# Side-chain substitutions in a minibinder against 5-hydroxyisourate hydrolase

The target is bacterial 5-hydroxyisourate hydrolase, an enzyme of uric acid breakdown. The binding site combines strands bearing hydrophobic side chains with a polar loop whose backbone is available for hydrogen bonds.

Target sequence: MNKLSCHVLDTSNGHPAANIVVKLFRLGSFECLAEETTNADGRAVFEGITLDKHNFTLRFLVQPYCEEQFGSSFFPMIDVHFTVADERNYHIPLLLSPYSYSSYRGS

The starting design, a helical minibinder of 87 residues: GISEKEFRRVLGDLLALLAKMAEEAGDREAFEEFFASEEYRKLIRRFQREARRSGSLREAERVAEKYVREFRKLLNKIARRVARRRS

Predicted starting complex, target first:
């Protein structure tokens, strides 16, 4: 059973970003497969789901965090699309800045 | 000091440059560790204090230019640390 996890790091202060709602979808679907919220360590884990071989979207609802921490929110949300090609675990970090972000396949 | 709007612009520009610099280094582990390191937290906090004390936008931009050098040194240090752990 593969697992999906993510974490959010606020680059303006170098600390994890807590209380960000993160939703999982199949790419091209409006059905929310799962929803989690980042904890005090900026992490969310999607347990109890099985990732089949498909394309998915991880949607980070960053707007409340950005409004509070940066004084405004340039991004209403951030979607990271990724492909599941096998049964391994997947980890998707998000490095969040006021006017930019970086995401990649983590370990 | 400078206005909050001016400060946010200088900070945002610096953070965008740091992200690009770290990405160009081509080491994903070093990239992540750099932004999560205690050294980064101290350096970014010191930058923010000095930039806020600036008397003008131009002065704050010069502060940012000075700190780019310090952040590059830190990135290189973190990258060497990560490389040593792999060997």

All structures and effects on binding described here are computed, not measured. Each trial makes one or more substitutions in the working design, meaning the best design so far, and is judged against it. Substitutions are always in the binder.

## Trial 1: I44S

I44, in the binder's third helix, rests against target N13. With serine there, the variant is expected to be a weaker binder, and I44 stays. No reliable bound arrangement is predicted, but a plausible reason is that serine is too short to cover N13 as isoleucine does.

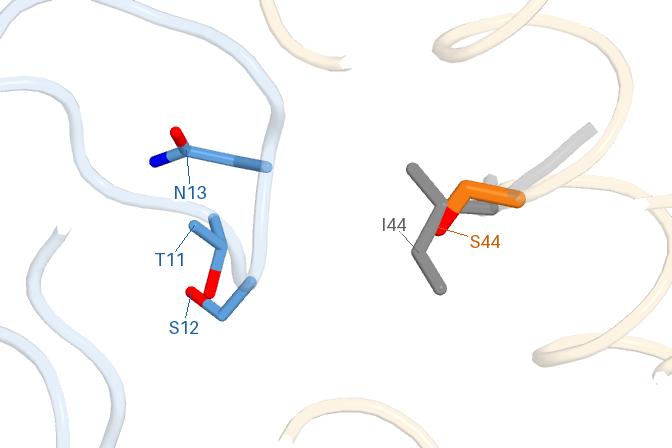
I44S beside target T11, S12 and N13, with the old side chain in gray, the new one in orange and target residues in blue. These views use one predicted model apiece and draw its polar contacts as dashes; the description keeps to bonds found in a majority of the models.

## Trial 2: R8L and R28P

R8, in the first helix, hydrogen-bonds to the backbone of target F70. R28, in the second, lies against target Y104 and bonds to the backbone of R105. Predicted binding is about the same with both replaced, so neither change is kept. L8 makes no lasting contact, while P28 still meets Y104. Nearby, binder E32 trades its hydrogen bond with target Y104 for one with H91, and binder F31 loses target S102. The arginines' hydrogen bonds appear dispensable, though gains and losses could be cancelling.

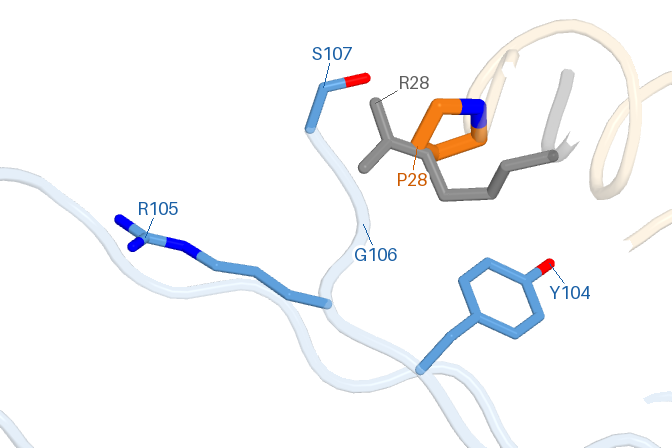
R28P with target Y104, R105, G106 and S107.

## Trial 3: R8V and Y40S

Both original residues bond to the target's backbone: R8 at F70, and Y40, in the third helix, at T11. Y40 also leans on target G14. A weaker binder is expected, and the pair is dropped. The variant cannot be placed on the target with confidence. Serine probably lacks the reach of tyrosine, but the valine may contribute too.

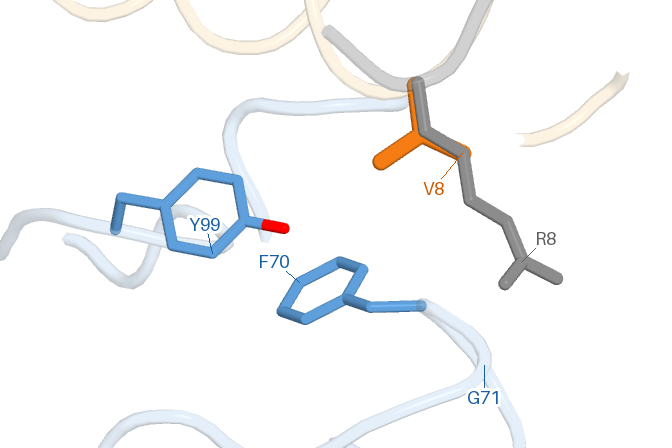
R8V near target F70, G71 and Y99, with the variant laid onto the working design's pose.

## Trial 4: E32W

E32, in the second helix, hydrogen-bonds to target H7 and Y104 and also lies against Y104. The tryptophan variant is expected to be a much stronger binder and becomes the working design. W32 spreads across target H7, L9, P93 and L95, while binder R28 loses its bond to target R105. Covering this largely hydrophobic strand surface with a broad ring is probably worth more than the hydrogen bonds given up.

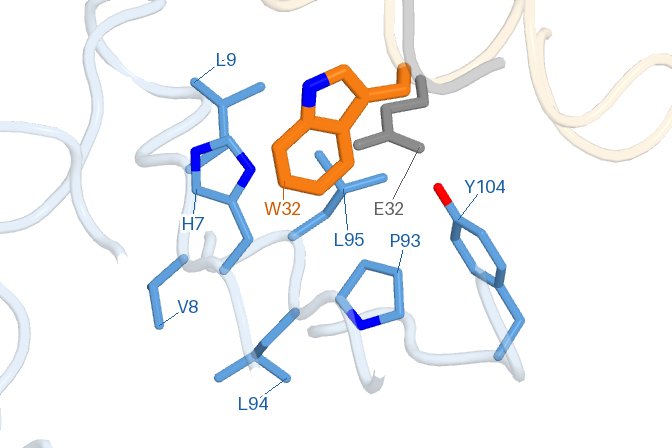
E32W with target H7, L9, P93, L95 and their neighbours.

## Trial 5: L15Q and F31T

L15, in the first helix, sits against target T11, S12 and P98. F31, in the second, touches target L95, S102 and Y104. Together the substitutions are expected to give a weaker binder, so they are set aside. Q15 keeps S12 and P98 and adds hydrogen bonds to T11, whereas T31 only grazes L95. New hydrogen bonds must replace bonds to water, and here they may not repay the lost hydrophobic contact.

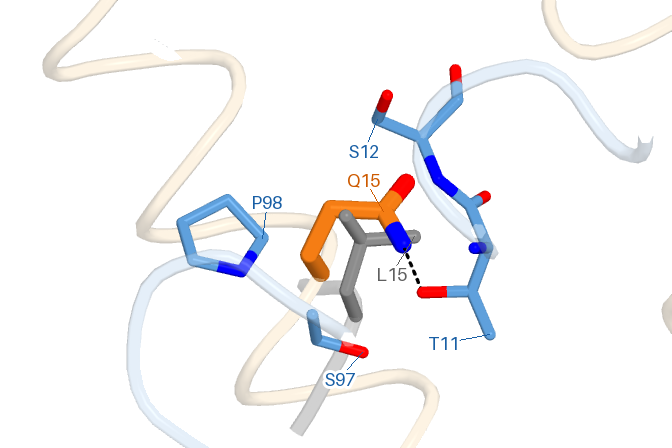
L15Q with target T11, S12, S97 and P98.

## Trial 6: R28P and Q48K

R28 now simply rests on target Y104, and Q48, in the third helix, bonds to the backbone of target S12. This variant is expected to be a stronger binder, and both substitutions are carried forward. P28 and K48 keep those same contacts, and binder F31 loses Y104, so the contacts do not explain the gain. Proline might steady the start of its helix, or lysine might suit the loop backbone better, but neither is tested alone.

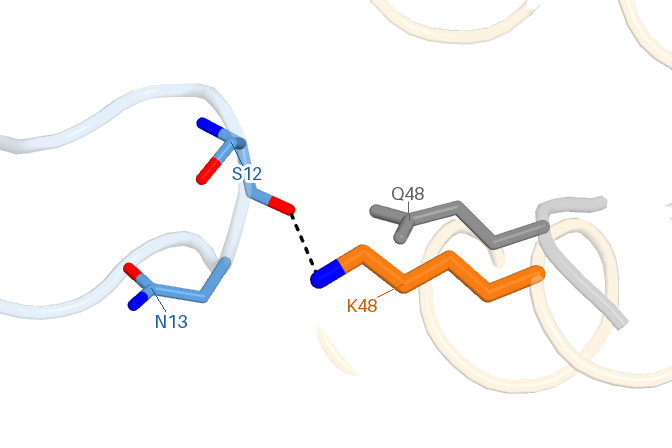
Q48K with target S12 and N13.

## Trial 7: L15Y

Tyrosine replaces the leucine that nestles against target T11, S12 and P98. The expected result is a much weaker binder, and L15 is retained. Y15 touches S12 and P98 and bonds to the S12 backbone, but no longer meets T11. The ring probably fits this spot poorly. As with glutamine in trial 5, an added hydrogen bond is no guarantee of improvement over a compact nonpolar side chain.

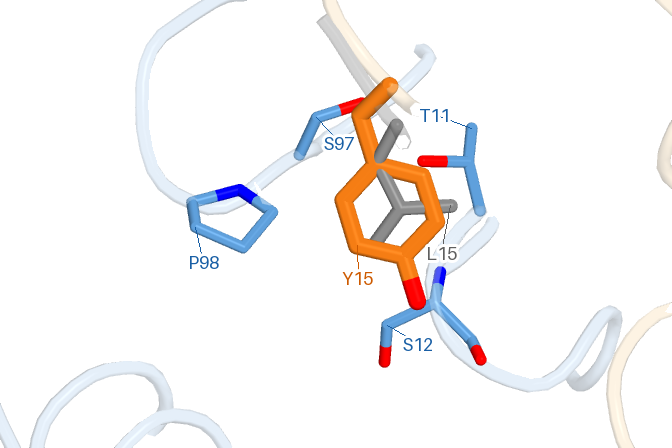
L15Y with target T11, S12, S97 and P98.

## Trial 8: L15Y and P28Y

Tyrosines replace both L15, which contacts target T11, S12 and P98, and P28, which contacts target Y104. This variant is expected to be a much weaker binder and is not kept. Its placement is too uncertain for contacts to be read. Since L15Y alone brings a large predicted loss, there is no need to blame Y28.

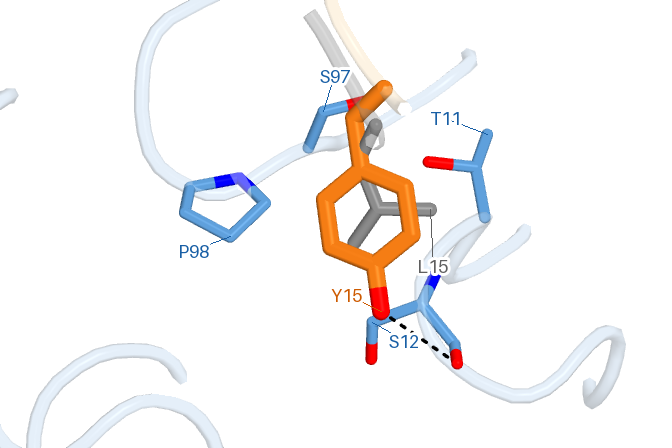
L15Y, one of the paired substitutions, with target T11, S12, S97 and P98.

## Trial 9: W32S and Y40T

In the working design, W32 covers target H7, L9, P93, L95 and Y104. Y40 lies against target T11 and G14 and bonds to the T11 backbone. With small polar residues at both positions, a much weaker binder is expected, so both rings stay. No dependable complex emerges. The likely cause is lost coverage of the strands and the loop, although each substitution's share is unknown.

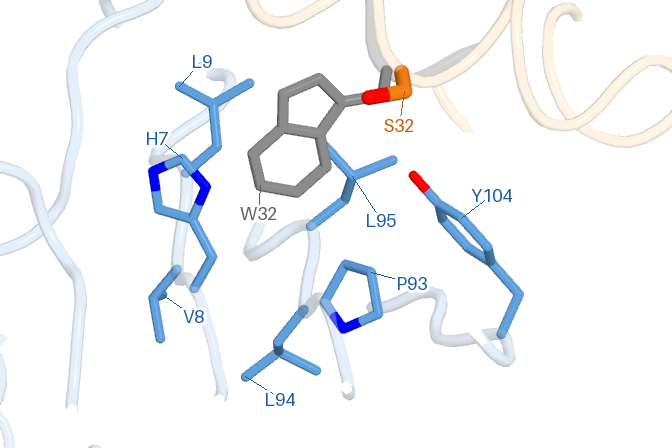
W32S near target H7, L9, P93, L95 and Y104, with the variant laid onto the working design's pose.

## Trial 10: E23S

E23, in the first helix, only brushes target S102. The serine variant is expected to bind about equally well, and the working design is unchanged. S23 has no persistent partner on the target, which suggests that the glutamate's marginal contact contributes little at this stage.

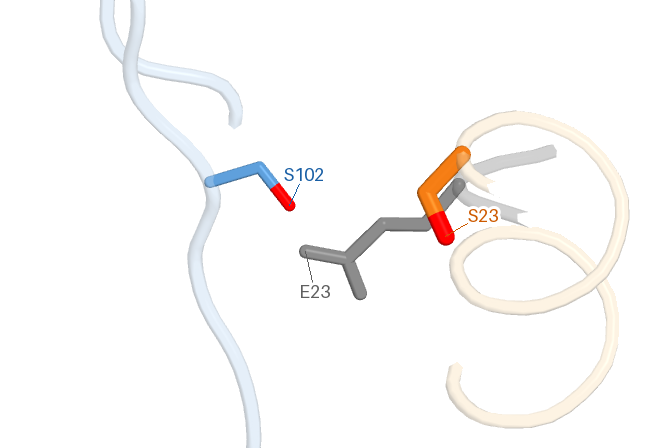
E23S with target S102.

## Trial 11: L15Y and I44H

L15 meets target T11, S12 and P98, while I44 meets N13 on the same loop as T11 and S12. The prediction is a much weaker binder, and both substitutions are discarded. There is no trustworthy bound structure to inspect. L15Y could account for the loss by itself, so the trial shows only that H44 does not rescue it.

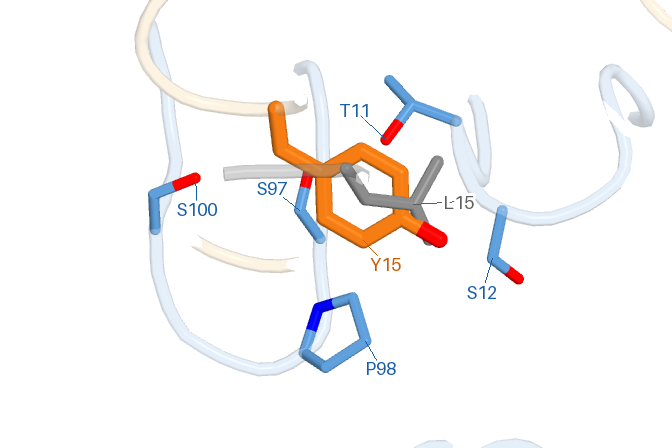
L15Y with target T11, S12, S97, P98 and S100.

## Trial 12: P28H

Histidine takes the place of the proline resting on target Y104. Expected binding is essentially unchanged, so P28 remains. H28 also lies against Y104, as arginine and proline do, suggesting that this contact makes few demands on side-chain chemistry.

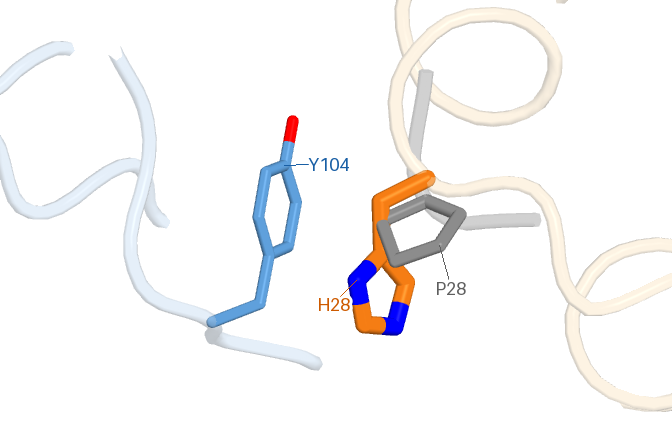
P28H with target Y104.

## Trial 13: A19L

A19, in the first helix, scarcely reaches target S100. With leucine, the design is expected to be a stronger binder, and A19L joins the working design. L19 contacts target L95, S100 and Y101, although binder R8 stops resting on target F70. The larger side chain probably fills space that alanine leaves open, extending the hydrophobic cluster around L95.

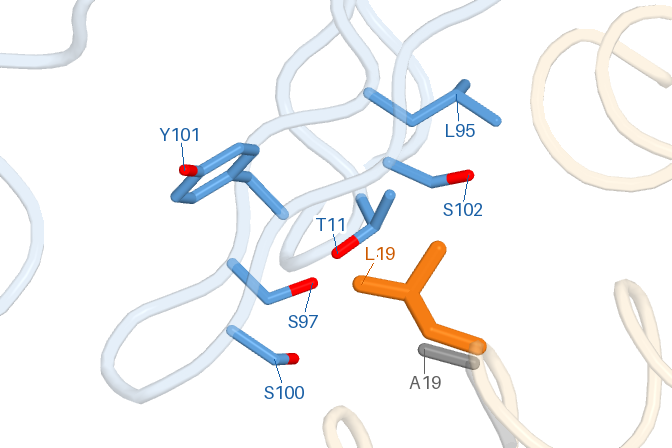
A19L with target T11, L95, S97, S100, Y101 and S102.

## Trial 14: R41N

R41, in the third helix, lies along target G14 and H15 and bonds to the G14 backbone. Asparagine is expected to make a much weaker binder, so arginine stays. The variant has no well-defined position on the target. Asparagine can form hydrogen bonds too, so what is missing may be arginine's length, its positive charge or both.

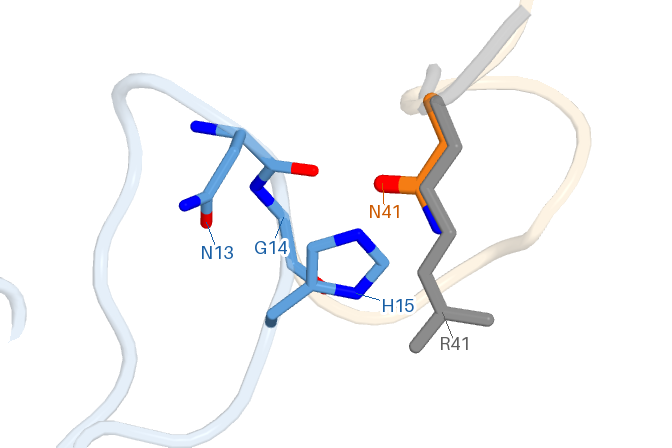
R41N with target N13, G14 and H15.

## Trial 15: N76D and K77R

N76 and K77 belong to the fourth helix, and neither has a stable contact with the target. The variant is expected to be a comparable binder and is not adopted. D76 and R77 likewise find no partner, presumably because this part of the helix lies outside the interface.

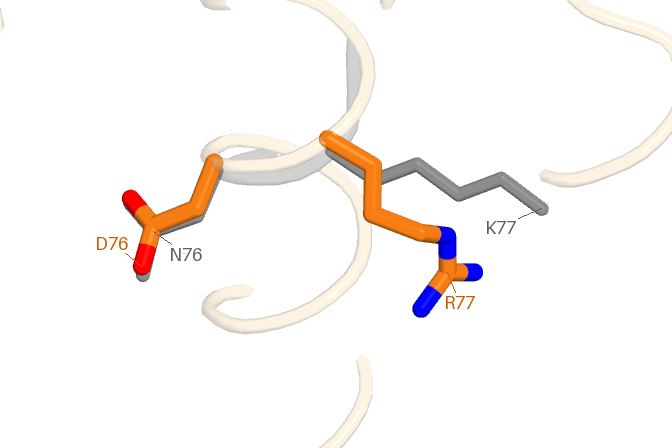
N76D and K77R, with no target residue close enough to be drawn.

## Trial 16: P28Y

P28, still against target Y104, is changed to tyrosine on its own. Neither a stronger nor a weaker binder is expected, and proline is retained. Y28 keeps the Y104 contact. Binder F31 regains target S102 and Y104, while binder A36 loses target L9. The position again seems tolerant, supporting the inference that L15Y drives the loss in trial 8.

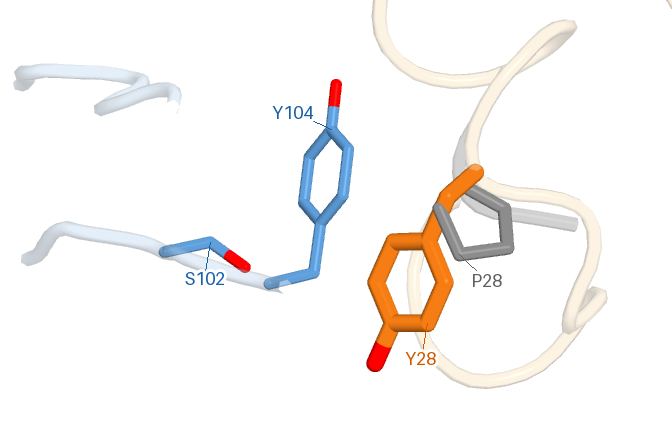
P28Y with target S102 and Y104.

## Trial 17: D13I and F31M

D13, in the first helix, just skims target Y99, and F31 now contacts only target L95. The pair is expected to yield a stronger binder, and both are kept. I13 has no consistent contact, while M31 reaches both L95 and Y104. Binder L19 also gains target S102, and binder R41 gains a hydrogen bond to target H15. Flexible methionine may let the surfaces settle together while preserving nonpolar contact that threonine largely loses in trial 5. Isoleucine could also help by suiting a helix better than aspartate, so the credit cannot be divided.

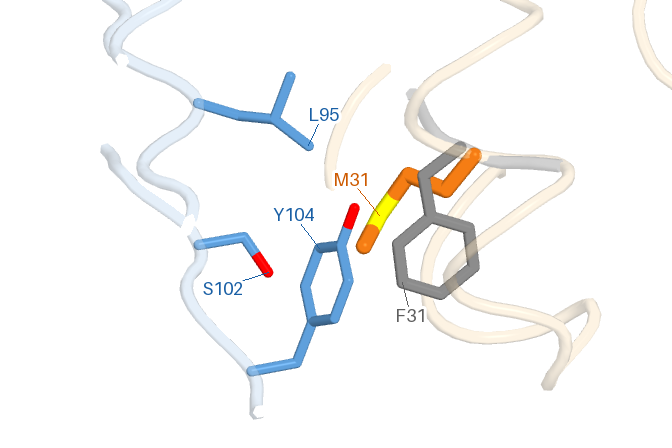
F31M with target L95, S102 and Y104.

## The final design

The best design overall carries D13I, A19L, R28P, F31M, E32W and Q48K. It is expected to be a much stronger binder than the start, and its interface is predicted with confidence.

Final sequence: GISEKEFRRVLGILLALLLKMAEEAGDPEAMWEFFASEEYRKLIRRFKREARRSGSLREAERVAEKYVREFRKLLNKIARRVARRRS

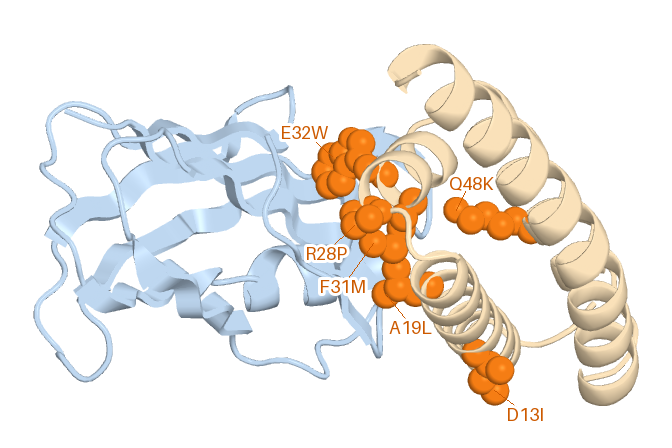
The whole final complex, with the target in pale blue, the binder in pale orange and side chains that differ from the start as orange spheres.

## What this target wants from a binder

The predictions favor hydrophobic coverage of the strands around target L95. The clearest preference is tryptophan at binder position 32, which spans target H7, V8, L9, P93 and L95. Leucine is preferred to alanine at position 19. Binder M31 and F35 complete the cluster, though M31 is tested only in a pair and F35 is never varied.

Along the target loop from T11 to H15, the predictions favor a compact hydrophobic leucine at binder position 15, a long, charged arginine at 41 and isoleucine at 44. Binder Y40 and K48 reach the loop's backbone with hydrogen bonds, although the evidence for each comes from paired substitutions.

Binder position 28 accepts varied side chains against target Y104, and the changes tried at 23, 76 and 77 make little predicted difference. The things to avoid are tyrosine at 15, shorter polar replacements at 41 and 44 and, judging from paired changes, trading the interface's aromatic or hydrophobic residues for small or polar ones, even when a new hydrogen bond forms.